Engineer: A lone cysteine sits in a loop at this site on YhcF, a GntR-family transcriptional regulator from Eubacteriales, and the binder is an antibody Fv.

The target sequence, possibly a single domain, is MEFRTDIPIYRQIATSIKEQIASGCLHPGDKLLSVREYSVFYEVSALTIQRAMQLLDREGVIHSQKGVGSFVKDGAGEIVKKDMVARLVKEFVTSMKNTGASKDEIMKLVEREAGEQEYDGT

The starting Fv is VH: QVQLKESGPGILQPSQTLSLTCSFSGFSLFFFYLMQSWIRQPSGKGLEWLAHIFVFESRQYNPSLKSRLKISKDTSNNQVFLKITSVDTADTATYYCVQSTMEYWGQGTSVTVSS VL: DIVLTQSPGSLAVSLGQRATISCRASESLFNIRRNFLHWYQQKPGQPPKLLIYRADNRASGIPDRFSGSGSRTDFTLTINPVEADDVATYYCQQSLLGLITFGAGTKLEIK

Computed backbone of the complex, before any changes:
Amino acid sequence: MEFRTDIPIYRQIATSIKEQIASGCLHPGDKLLSVREYSVFYEVSALTIQRAMQLLDREGVIHSQKGVGSFVKDGAGEIVKKDMVARLVKEFVTSMKNTGASKDEIMKLVEREAGEQEYDGT
Amino acid sequence: QVQLKESGPGILQPSQTLSLTCSFSGFSLFFFYLMQSWIRQPSGKGLEWLAHIFVFESRQYNPSLKSRLKISKDTSNNQVFLKITSVDTADTATYYCVQSTMEYWGQGTSVTVSS
Amino acid sequence: DIVLTQSPGSLAVSLGQRATISCRASESLFNIRRNFLHWYQQKPGQPPKLLIYRADNRASGIPDRFSGSGSRTDFTLTINPVEADDVATYYCQQSLLGLITFGAGTKLEIK
Repeated sequence: MEFRTDIPIYRQIATSIKEQIASGCLHPGDKLLSVREYSVFYEVSALTIQRAMQLLDREGVIHSQKGVGSFVKDGAGEIVKKDMVARLVKEFVTSMKNTGASKDEIMKLVEREAGEQEYDGT
Repeated sequence: QVQLKESGPGILQPSQTLSLTCSFSGFSLFFFYLMQSWIRQPSGKGLEWLAHIFVFESRQYNPSLKSRLKISKDTSNNQVFLKITSVDTADTATYYCVQSTMEYWGQGTSVTVSS
Repeated sequence: DIVLTQSPGSLAVSLGQRATISCRASESLFNIRRNFLHWYQQKPGQPPKLLIYRADNRASGIPDRFSGSGSRTDFTLTINPVEADDVATYYCQQSLLGLITFGAGTKLEIK
């Protein structure tokens, strides 16, 4: 797996698991890979996986059952989608401001785009 | 309506790098591009998954091809890219870009690696 | 890698009859609540089209003459009744843990 050097690896792994939940690769109630299996999958140390899993647990995305494993929490999809939407909006606004766009210009672009496309029910 | 269009070189020679582009349209601003994929199909043969890229650029690759593959995206232009290094005739196929959990497919682009 | 074995490789069926296509996985595709097995139709010169997702759910716009069944390692696509428009190659695909493999395909023809 390719990792950015400016973001801690364990945060990138947590983001990857959240992306899999949001995209439908993982669903609520699914059993996650073990720390050892994720260590092989992501090619990182078990300690790094443990940090990523602890972050996901703290965020309410997963929970662990001792002796059984870790599972995607019921309701994780809502949490993850809300976090991803907020992050995407923040990144969009930052990018637009870096091009010199004003708040009014940003709002007009969003209004136009939202009015030109209909929401898909999926 | 979601529309995906692949583009590529058509023909290239062994040892070159294959570069593919997928352009996306018909997504609303609030439908973020959660996952995009590349799949290929040699003529008259089955389907082979190549790679996924997610909204925040996490990447997954087919393990048998991982050393030769690089997937990337340009969200500002609604494009996803795939590179395959050191091509040979076995890489001759139709290449499809795919959105989400395999529900939306492009029409495909034909690539021939000629000796 | 999870290997998907489809059978038969090709199938000729009379109009109005039942077609049955099998997909067997080398490992269980069941994760607690769901089977991660999907079915696609591909007509000549076209990209694949999703028919059935998660073993037994029809995709949007797919007629109810297409149905999926099975669990864990053994899955079946049933087309009943077969119509002329169903001439195509059918693929099973697994998505367990995000790594994708396809079956080799089953070509359906009309007798």

How should I read what follows?

Analyst: Every structure and binding effect here is a computed prediction, with nothing measured. Numbering is sequential along each chain. H: and L: mark the antibody's heavy and light chains, and unprefixed residues, like that cysteine, Cys25, are the target's. Each round is compared with the reference, the best design so far.

Engineer: What happens with L:N31Y, in CDR-L1?

Analyst: It is predicted to be severely damaging. L:Asn31 rests against Asp30 and hydrogen-bonds to the backbone of Lys31 in a target loop. Tyrosine yields no reliable pose, perhaps because its ring cannot stand in for that short amide.

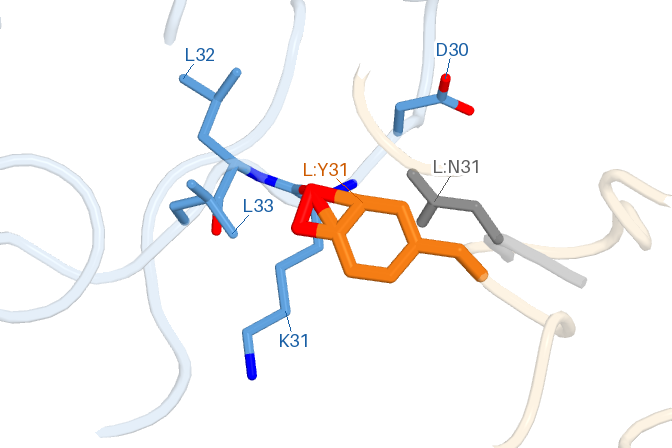
L:N31Y near Asp30, Lys31 and Leu33, with the old side chain gray, the new one orange and target residues blue. In every panel, a dashed line is a polar contact in that particular model; the description keeps to bonds found in a majority of the models.

Engineer: And L:N31L?

Analyst: The modelled interaction gets much weaker, again without a dependable pose. Leucine is close to asparagine in size, but its side chain cannot hydrogen-bond, which suggests that polarity matters here.

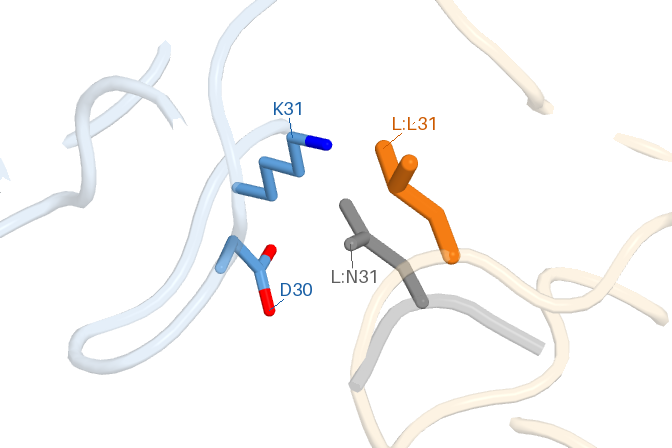
L:N31L with Asp30 and Lys31.

Engineer: How does H:F31Y fare in CDR-H1?

Analyst: It is predicted to be tolerated, with no real change. Neither ring touches the target consistently, so the added hydroxyl apparently has little to act on. The starting design remains the reference.

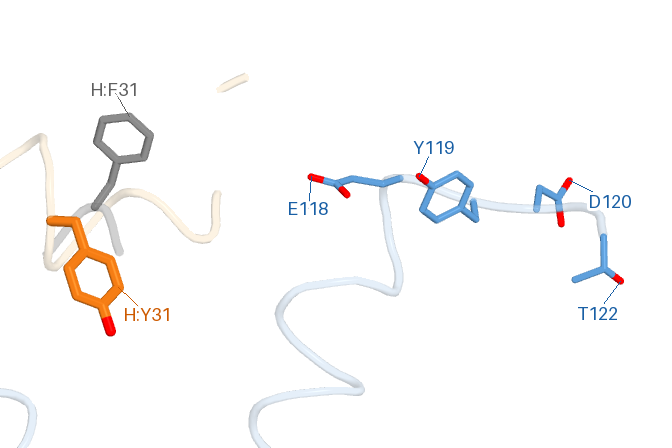
H:F31Y with Glu118, Tyr119 and Asp120.

Engineer: What about H:S58D, in CDR-H2?

Analyst: That is predicted to impair binding sharply. H:Ser58 lies against Ser16 and hydrogen-bonds to Glu19 on a target helix. The variant's placement is uncertain, but aspartate would plausibly be repelled by that glutamate.

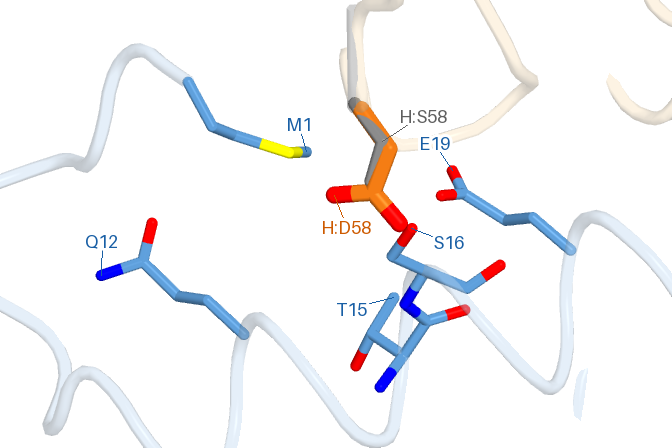
H:S58D laid onto the earlier design's pose, with Ser16 and Glu19.

Engineer: And H:S58A?

Analyst: It too is predicted to be highly damaging, and no trustworthy pose emerges. Alanine removes only the hydroxyl, which points to the hydrogen bond with Glu19 as serine's contribution.

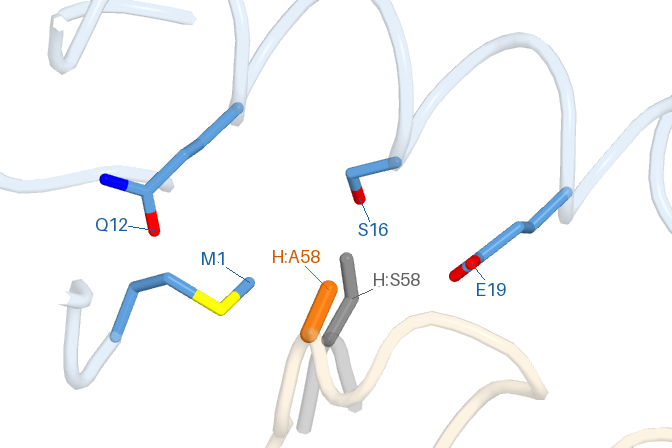
H:S58A with Ser16 and Glu19.

Engineer: Back in CDR-L1, what does L:F36L do?

Analyst: The modelled interaction stays about level. Leucine gives up the ring's contact with Asp30, while H:Phe30 meets Leu88 and H:Val55 gains a backbone hydrogen bond to Glu19. The ring may be dispensable, or those gains may compensate. The reference is unchanged.

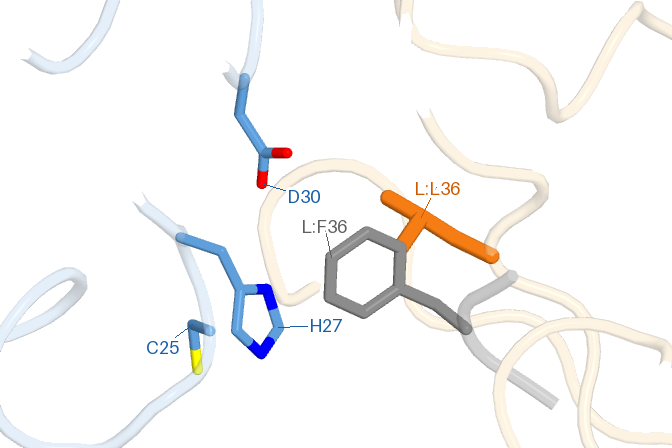
L:F36L with Cys25, His27 and Asp30.

Engineer: What comes of H:V55H in CDR-H2?

Analyst: It is predicted to impair binding. Valine touches Met84 and Leu88, a hydrophobic patch on a helix. Histidine keeps Leu88 and adds a backbone hydrogen bond to Glu19, and H:Tyr33 reaches Ala22, but the Met84 contact goes. A polar ring probably suits this patch less well.

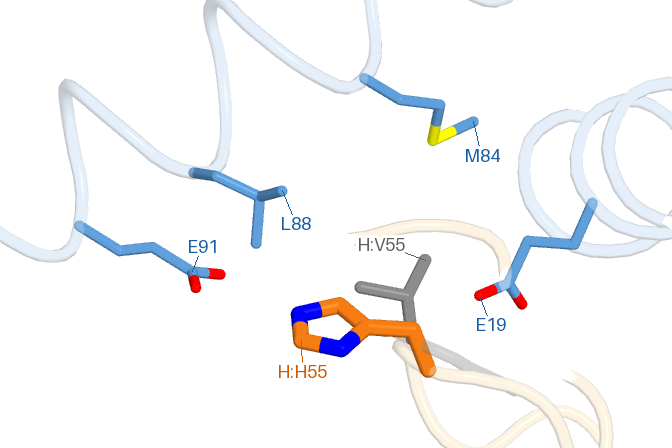
H:V55H with Glu19, Met84 and Leu88.

Engineer: Where does H:S58R land?

Analyst: The modelled interaction gets far weaker, with no credible pose. Arginine could in principle pair with Glu19, but it may be too long for serine's place against the helix. Taken with aspartate and alanine, this suggests a need for a small hydrogen-bond donor.

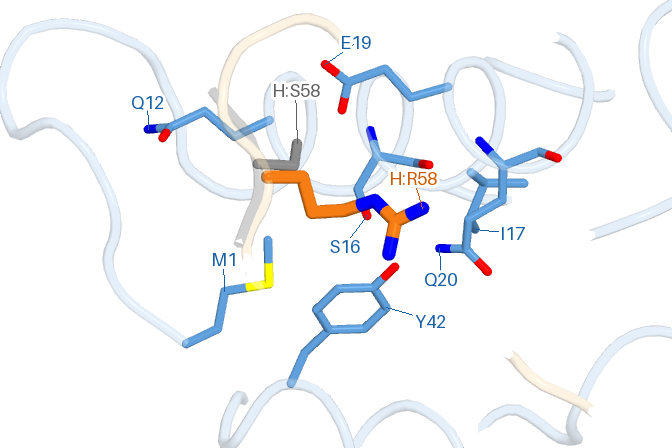
H:S58R laid onto the earlier design's pose, with Ser16, Glu19 and Gln20.

Engineer: What about H:Q60F, also in CDR-H2?

Analyst: It is predicted to improve binding. Glutamine touches only Phe41, whereas phenylalanine lies against both Phe41 and Tyr42, and H:Ser58 now meets Met1. A ring probably covers these neighbouring aromatics better than a polar amide does. This variant becomes the reference.

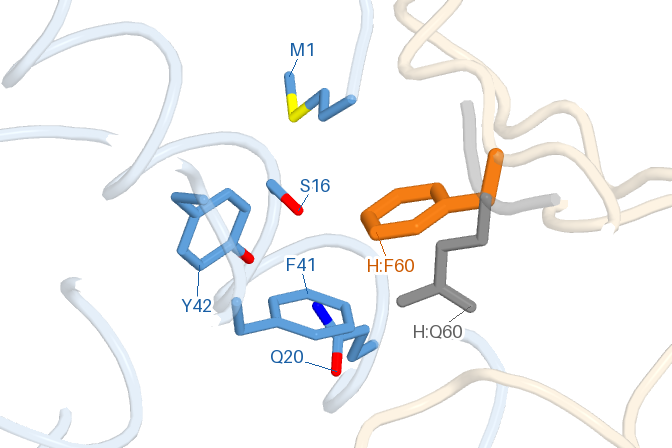
H:Q60F with Met1, Phe41 and Tyr42.

Engineer: On that background, how does L:N31W do?

Analyst: It is predicted to be damaging. Tryptophan trades asparagine's hydrogen bond and contact with Lys31 for contacts with Leu32 and Leu33. Its neighbours lose out too: L:Ile32 leaves Phe71, L:Arg33 leaves Gly29, and L:Arg34 loses its hydrogen bond to the Pro28 backbone. The bulky ring seems to unsettle CDR-L1.

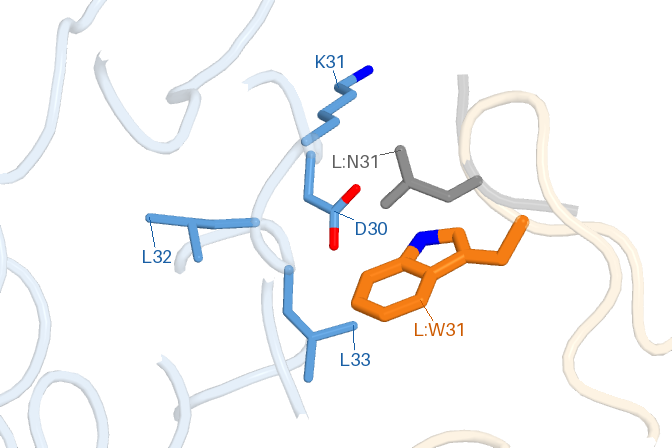
L:N31W with Lys31, Leu32 and Leu33.

Engineer: And L:N31A?

Analyst: The modelled interaction gets weaker. Alanine makes no lasting contact, and the same links to Gly29 and Pro28 disappear, although L:Ile32 picks up Asp30 and H:Phe30 picks up Met84. Since a small residue also costs something, crowding is unlikely to be the whole explanation at this position.

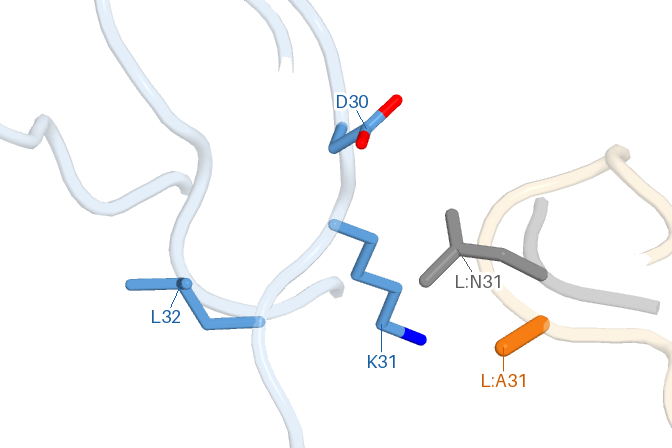
L:N31A with Asp30, Lys31 and Leu32.

Engineer: What is the outcome for H:F60N?

Analyst: Asparagine is predicted to impair binding. It only grazes Phe41 and misses Tyr42, presumably being too short and polar to cover the rings as phenylalanine does.

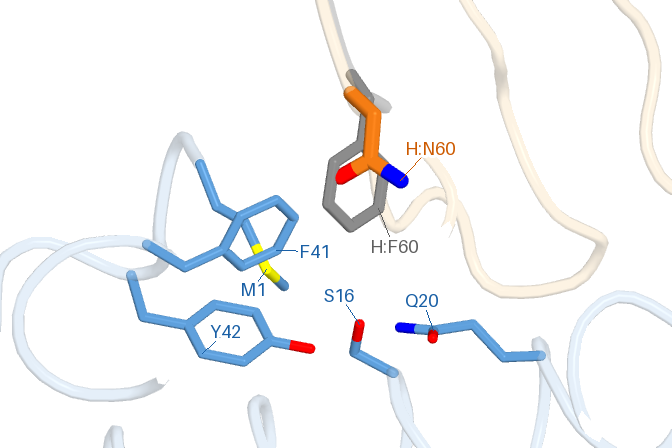
H:F60N with Phe41 and Tyr42.

Engineer: What does L:G98L do in CDR-L3?

Analyst: It is predicted to be advantageous. Glycine has no stable contact, while leucine reaches Gln20, Cys25 and Phe41, apparently filling a partly hydrophobic gap between them. H:Arg59 also gains a backbone-to-backbone hydrogen bond with Glu2. The substitution joins H:Q60F in the reference.

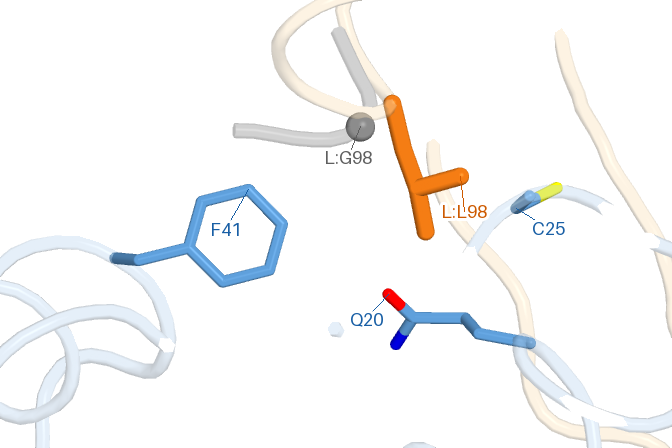
L:G98L with Gln20, Cys25 and Phe41.

Engineer: With that in place, what about H:F60S?

Analyst: The modelled interaction gets much weaker. Phenylalanine here touches Met1, Phe41 and Tyr42, but serine merely brushes Phe41. H:Ser58 swaps Met1 for Ser16, and H:Arg59 loses its backbone bond to Glu2, despite a regained salt bridge from H:Lys66 to Glu43. The ring may thus also help hold the target's N-terminus against CDR-H2.

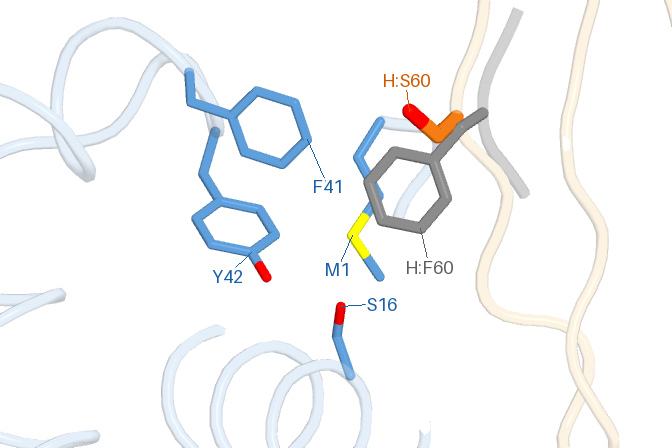
H:F60S with Met1, Phe41 and Tyr42.

Engineer: How does L:N31G turn out?

Analyst: It is predicted to be damaging. Glycine loses the contact and hydrogen bond with Lys31, with no other contact changes apparent. Every replacement tried lacks asparagine's amide, the likeliest common cause. The contacts do not explain why tyrosine and leucine, tried on the starting design, cost more.

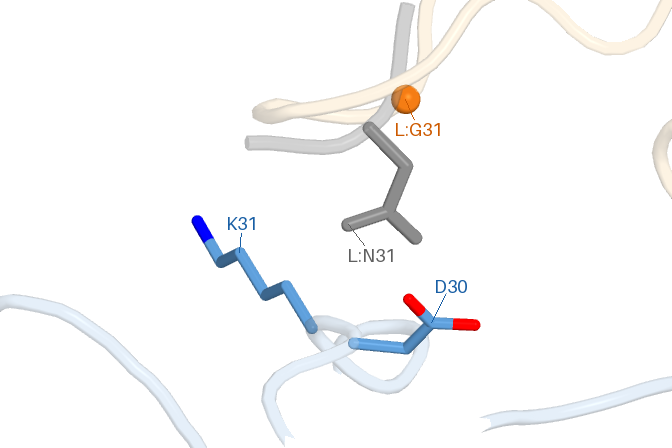
L:N31G with Asp30 and Lys31.

Engineer: And L:L98W?

Analyst: Tryptophan is predicted to impair binding. It keeps Gln20 and Phe41 but loses Cys25, and the backbone bond between H:Arg59 and Glu2 goes, while H:Ser58 regains Ser16. A broad, rigid ring probably fits the gap less closely than leucine, which stays.

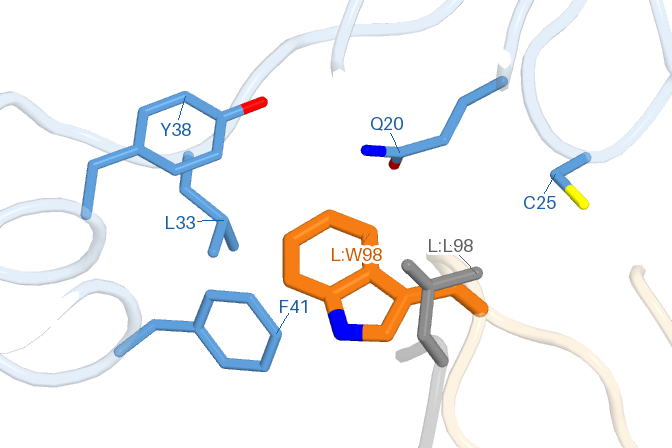
L:L98W with Gln20, Cys25 and Phe41.

Engineer: Which design is best overall?

Analyst: The one carrying H:Q60F/L:G98L. Its modelled interaction is much stronger than the starting design's, though the predicted interface is only moderately confident.

Its sequence is VH: QVQLKESGPGILQPSQTLSLTCSFSGFSLFFFYLMQSWIRQPSGKGLEWLAHIFVFESRFYNPSLKSRLKISKDTSNNQVFLKITSVDTADTATYYCVQSTMEYWGQGTSVTVSS VL: DIVLTQSPGSLAVSLGQRATISCRASESLFNIRRNFLHWYQQKPGQPPKLLIYRADNRASGIPDRFSGSGSRTDFTLTINPVEADDVATYYCQQSLLLLITFGAGTKLEIK

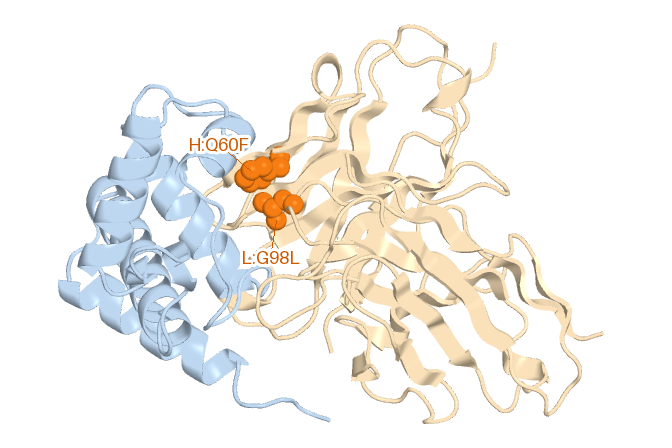
The final complex, with the target pale blue, the binder pale orange and the side chains changed from the start as orange spheres.

Engineer: So what does this target want from a binder?

Analyst: The predictions favor hydrophobic side chains of the right size around Phe41: an aromatic ring at H:60, covering Met1, Phe41 and Tyr42, and a medium aliphatic residue at L:98, reaching Gln20, Cys25 and Phe41. They also favor keeping the short polar side chains of H:Ser58, bonded to Glu19, and L:Asn31, bonded to the Lys31 backbone, with nonpolar H:Val55 against Met84.

H:Phe54 and H:Phe56 lie along the helix bearing Glu19, L:Arg34 pairs with Asp30, and H:Arg59, H:Tyr61 and H:Lys70 engage Glu2, though no substitution tests these. H:31 and L:36 each tolerate the one change tried.

The predictions argue against replacing H:Ser58 or L:Asn31, and against small polar residues at H:60, histidine at H:55, and glycine or tryptophan at L:98.